The target was the ribonuclease VapC.

Target sequence: MSVVLDASAIIAMLKGERGAAKVAAEIGGARVSSVNYAEVVSHFVHAGMPEREVDAMLDPLPLTVVPADKALAQIAGRLRAATAEAGLSLGDRFCLALARRDGLPAWTSDQNWKKVADAVEVKVVAIR

Starting minibinder: SKERDIRVLEELFRKSTAIYERVAREEARENGGEAAVRAFPHLQFFLGFVLLLADVLLEVRRQ

Predicted complex (target, then binder):
């Protein structure tokens, strides 16, 4: 079964943080919003990794990178009211929007997502 | 299927190993060997990722 990964789950897998093995076991066919993919790229570039090495590390991952089209953006925008008090970012809302649209669980390292799971109608899996 | 998941992880492991080996070889040429490799922190975590994939593959195969 496919899952939708937020940036924190992908980063945890790549950096060997707690929960990394759980993400790696499900990586085949995992989906990620292009907004969240950009967050992963930015994380490693900001940490000082050369752009070519970031690309080399990420390109082999068997992820489906889903473009943030207008329909997805509308869903993400509409989720603000249900998610604002939990402190979820716009990027987090794109992950939840993709999960809701596709009927798939959203995987994150952020326990706060569980607080909004029912309101946004998305199954949330915290990787740790 | 389990067989497909194993094949995906095997391919990712092979690709990631090849990337690690290439980068490590390039850094060794520039910096004089294995000690220089440890001076590049992003290379160290990437080795950890390659080893993680090996462990996950072994676990999935045992099921």

All structures and binding outcomes here were computed, and none were measured.

The first candidate, carrying D5K, far outperformed the starting binder in predicted binding. In the binder's first helix, D5 had made no steady contact, whereas K5 formed a salt bridge with target E26. Removing a negative charge near that glutamate probably helped, with or without the new pairing. This candidate became the incumbent.

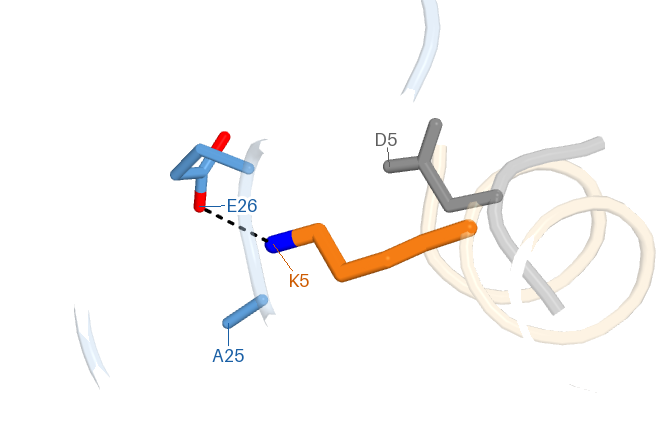
D5K is shown with the old side chain in gray, the new one in orange, and target A25 and E26 in blue. Each close-up shows one of several predicted models, with close polar atoms joined by dashes; a bond that most other predictions lack is treated as absent in the text.

Grafting K5L and I19F onto the incumbent greatly loosened its predicted grip. K5 had paired with target E26, and I19, further along the first helix, had rested against target A56. The candidate could not be placed reliably, so no contacts showed which swap was responsible. Both were dropped.

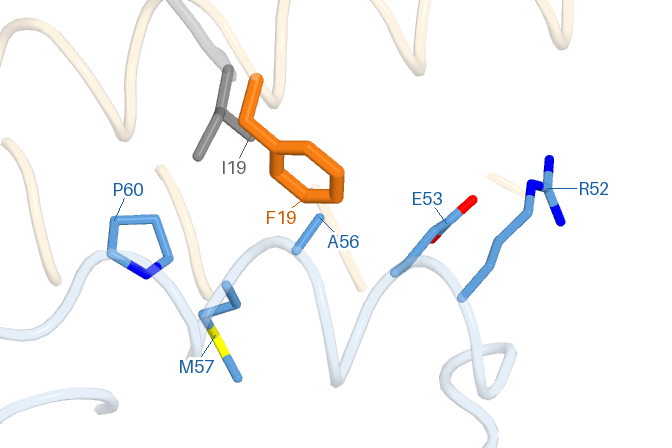
I19F is shown with target R52, E53, A56, M57 and P60.

In predicted binding, the F45D candidate was severely impaired. F45, in the binder's third helix, had packed against target K15, F44 and M49, while aspartate only grazed target L14 and K15. A short, charged side chain presumably could not cover this largely nonpolar patch. The incumbent stayed.

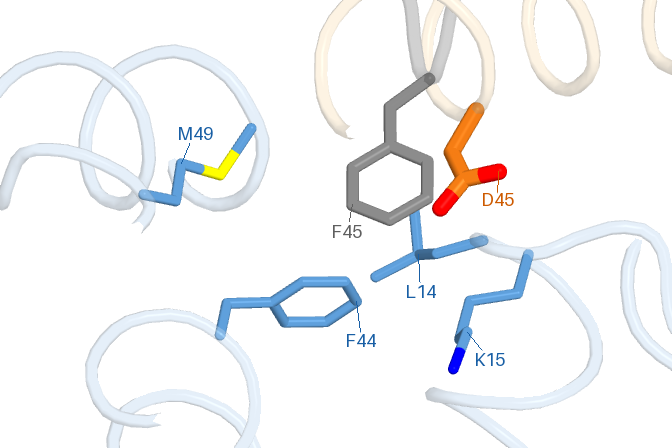
F45D is shown with target L14, K15, F44 and M49.

Following F45K and F46I, predicted binding was reduced. Of its position's former target partners, K45 kept only F44, and I46 lost the contact F46 had made with target M57. Lysine's hydrocarbon stem may have offered some packing while its charge suited the patch poorly, but this candidate did not separate the swaps. Neither was kept.

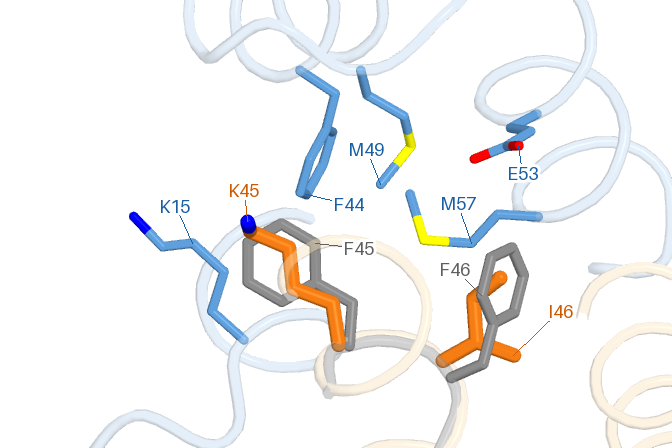
F45K and F46I are shown with target K15, F44, M49 and M57.

The candidate carrying V8Y and L52W was predicted to bind far less well than the incumbent. V8 in the first helix had lain against target G28 and P62, and L52 in the third against target M13, A20 and A21. Large rings may have crowded these sites, but no dependable pose emerged to confirm it. The pair was discarded.

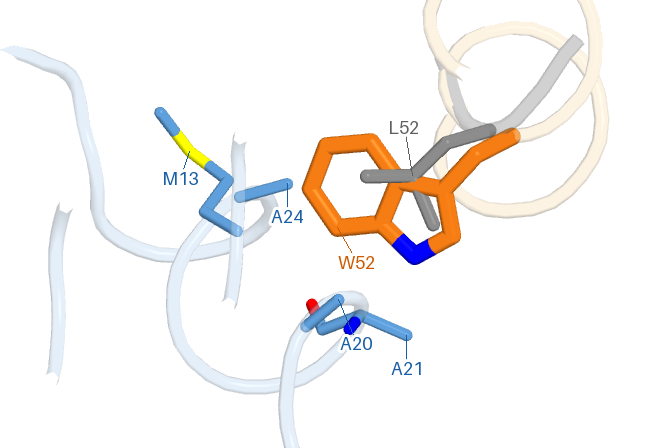
L52W, overlaid on the incumbent's pose, is shown with target M13, A20, A21 and A24.

Swapping in R22M left the predicted grip about the same. In the first helix, R22 had formed a salt bridge with target E53 while sitting near the like-charged target R52. Methionine made no steady contact, so losing an attraction and a repulsion together may have evened out. R22 was retained.

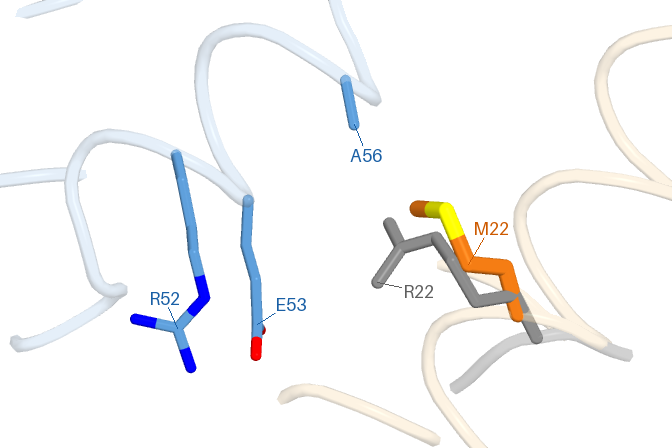
R22M is shown with target R52, E53 and A56.

For the candidate with F49E and L53V, modelled binding was heavily impaired. F49, in the third helix, had packed against target M13, L14 and L61, whereas glutamate only brushed L14, M57 and L61. Binder L53 had scarcely reached target A24, and valine held no contact. Charge on a hydrophobic surface seemed the likelier cause, though it was not tested alone. Both swaps were rejected.

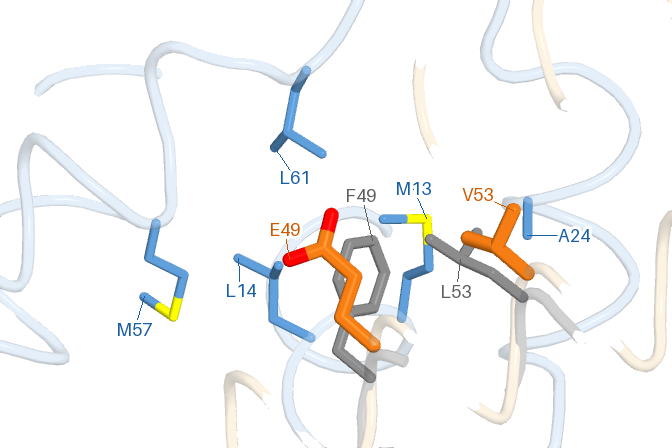
F49E and L53V are shown with target M13, L14, A24, M57 and L61.

After the F45L swap, predicted binding was enhanced. Leucine kept the contacts with target K15 and F44 and exchanged M49 for M57, while binder H42 gained packing against target E53. Leucine may have fitted this nonpolar patch better than a flat ring did. The candidate became the incumbent, carrying D5K and F45L.

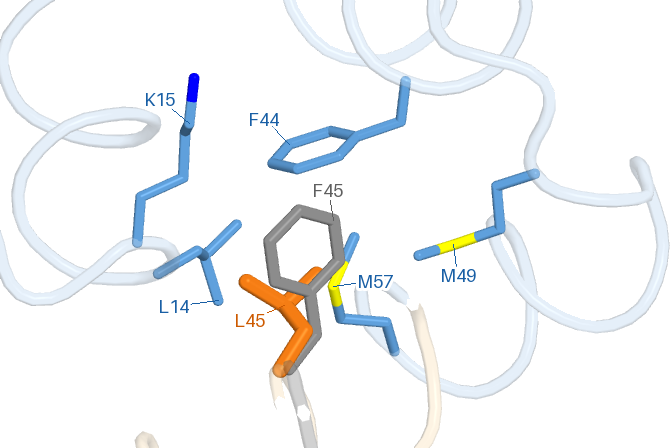
F45L is shown with target L14, K15, F44, M49 and M57.

With F46H and L53F, both in the third helix, the binder fell far below the incumbent in predicted binding. F46 had rested on target M57, and L53 had skimmed target A24. No trustworthy pose was obtained, leaving the loss unexplained by contacts. Neither swap went forward.

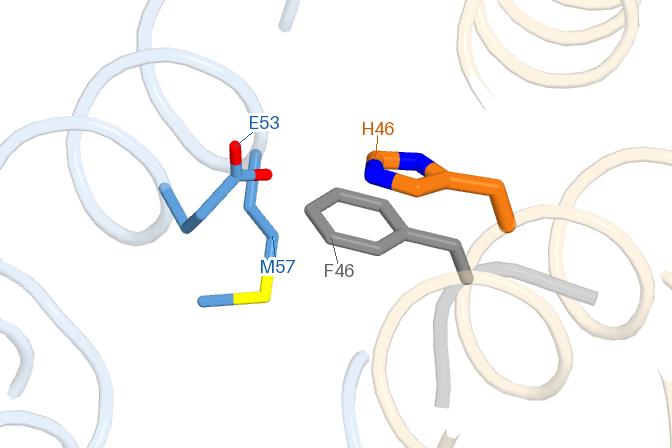
F46H is shown with target E53 and M57.

Grafting F46I alone onto the incumbent left its modelled grip essentially unchanged, although the contact with target M57 disappeared. That contact appeared dispensable, which pointed toward F45K in the earlier pairing, albeit on a different background. F46 stayed.

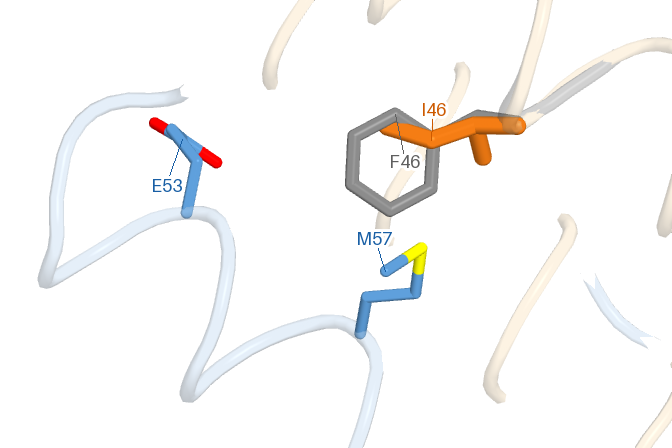
F46I is shown with target E53 and M57.

Binding-wise, the candidate with I19A and F40N was predicted to be improved. Alanine still met target A56, as isoleucine had, and loop position 40 went from no steady contact to lightly touching target E53. Binder E30 gained a salt bridge with target R52. Around target E53, binder V23 gained packing and E27 came unfavorably close, while the binder lost its R22 salt bridge, H42 packing and E26 repulsion. A smaller residue at 19 may have let the first helix resettle, but neither swap could be credited alone. Both joined the incumbent.

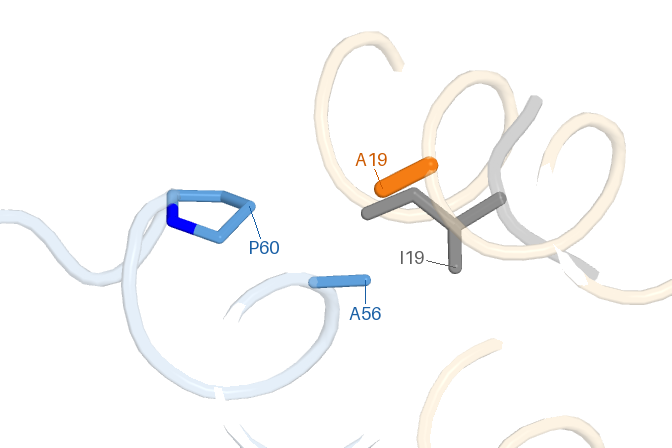
I19A is shown with target A56 and P60.

Following K5Q, computed binding was largely unaltered. Lysine had packed against target A25 and paired with target E26, whereas glutamine hydrogen-bonded to the A25 backbone. A neutral polar residue apparently sufficed, suggesting that D5K had owed much to removing the aspartate. K5 was kept.

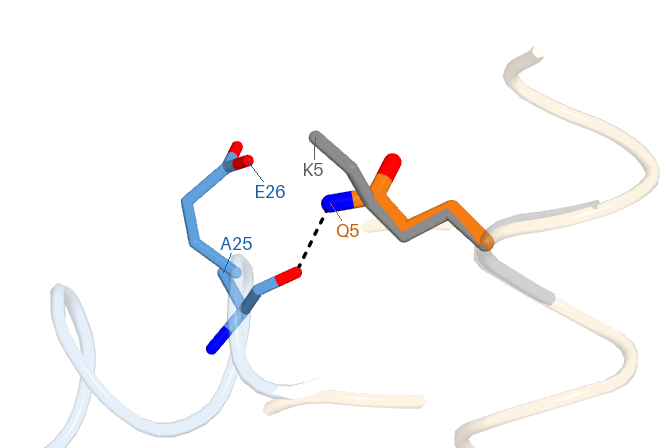
K5Q is shown with target A25 and E26.

The candidate carrying F46W roughly matched the incumbent in predicted binding. Tryptophan kept phenylalanine's contacts with target A56 and M57 and added M49, while binder H42 gained contacts with target A47 and the M49 backbone. Possibly offsetting this, binder A19 left target A56, and binder E26 and E30 lost their salt bridges with target R52. The incumbent stood.

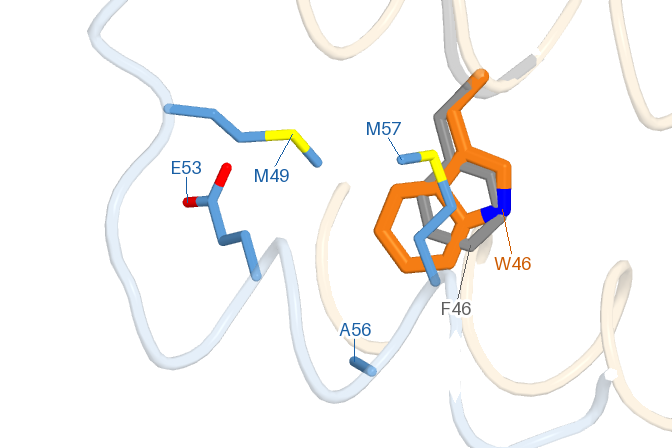
F46W is shown with target M49, E53, A56 and M57.

Introducing L45V and V56D into the third helix loosened the predicted grip. L45 had packed against target K15, F44 and M57, but valine barely reached L14 and F44. V56 had covered target A21, A24 and A25, of which aspartate kept only A21, and binder L52 also lost target A20. Shorter reach at 45 and charge against the alanines could each have contributed. Both swaps were dropped.

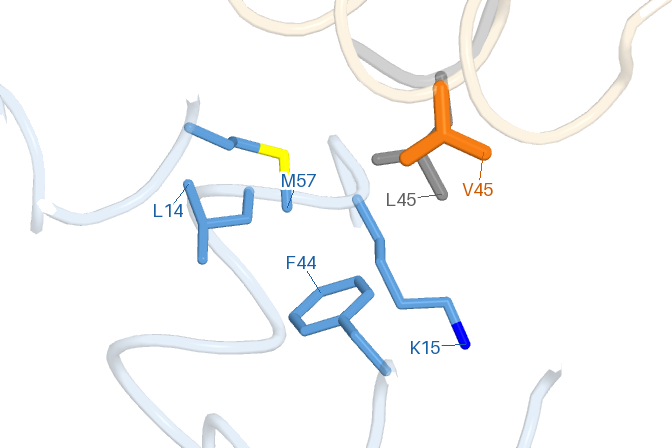
L45V is shown with target L14, K15, F44 and M57.

In modelled binding, the candidate with A19F and F49M was greatly impaired. Position 19 still touched target A56, but methionine at 49 kept only target L14, losing M13 and L61. Binder V23 also parted from target E53, and binder E26 from target R52. Either bulk at 19 or the missing ring at 49 could have been responsible. The incumbent remained.

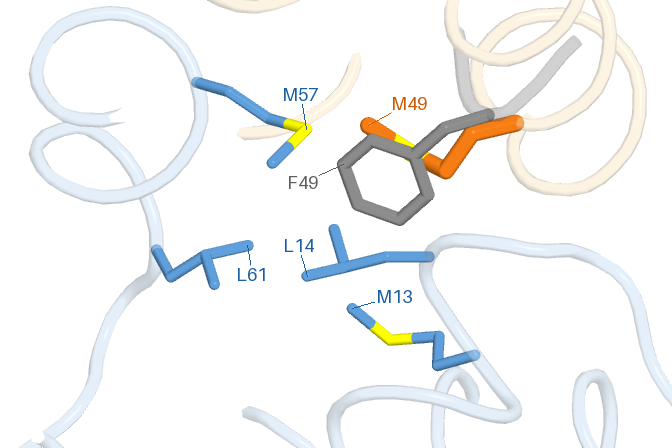
F49M is shown with target M13, L14, M57 and L61.

Following V23K and F46Y, predicted binding was reduced. In the first helix, K23 lay against target E53 as valine had, without forming a salt bridge. Y46 kept target M57 but lost A56. Binder A19 also lost target A56, and binder E26 its pairing with target R52. Added polarity may have unsettled the packing, though neither swap was isolated. The pair was set aside.

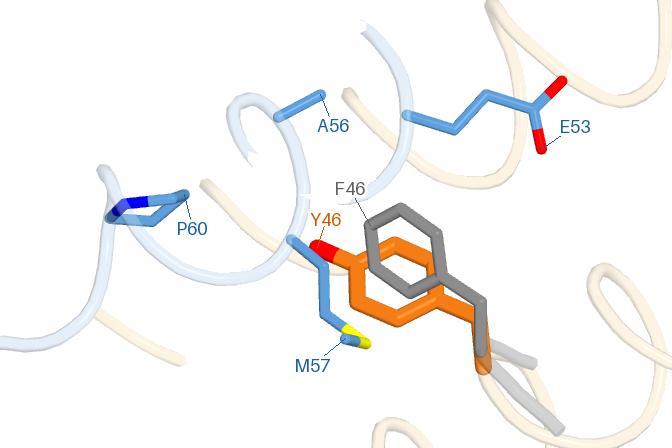
F46Y is shown with target E53, A56, M57 and P60.

The candidate carrying E27K was predicted to bind about as well as the incumbent. In the first helix, E27 had sat near the like-charged target E53, and lysine turned that repulsion into a salt bridge. The contacts did not explain the lack of benefit, although water often screens surface charges. The swap was not adopted.

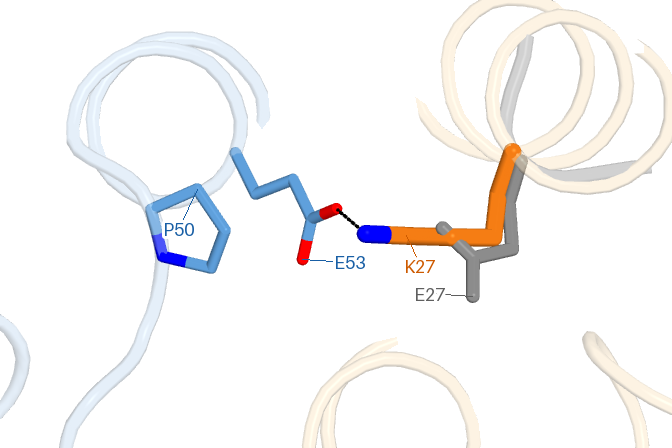
E27K is shown with target P50 and E53.

The best design overall carried D5K, I19A, F40N and F45L. It had a confidently modelled interface and was predicted to bind far better than the start.

Final sequence: SKERKIRVLEELFRKSTAAYERVAREEARENGGEAAVRANPHLQLFLGFVLLLADVLLEVRRQ

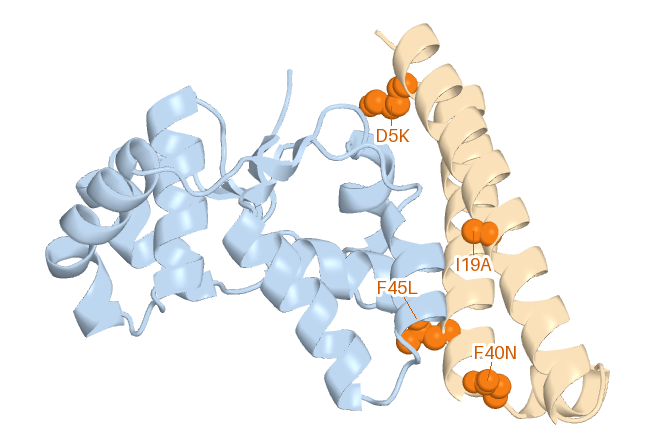
The final complex is shown with the target in pale blue, the binder in pale orange, and side chains that differ from the start as orange spheres.

The predictions favored a hydrophobic face on the binder's third helix: leucine at 45 against target K15, F44 and M57, phenylalanine at 49 against target M13, L14 and L61, and L52 and V56 over the target's alanines. Position 46 tolerated isoleucine and tryptophan as well as phenylalanine. On the first helix, V8, L12 and K15 covered the target's P60–P62 loop, although none was varied alone. Position 5 did best with lysine or glutamine, and alanine at 19 was favored together with asparagine at 40. Charge changes at 22 and 27 made little predicted difference.

The predictions argued most directly against aspartate at binder positions 5 and 45. On the weaker evidence of paired swaps, they also disfavored lysine or valine at 45, replacing F49, an acid at 56, and large rings at 8, 19, 52 or 53.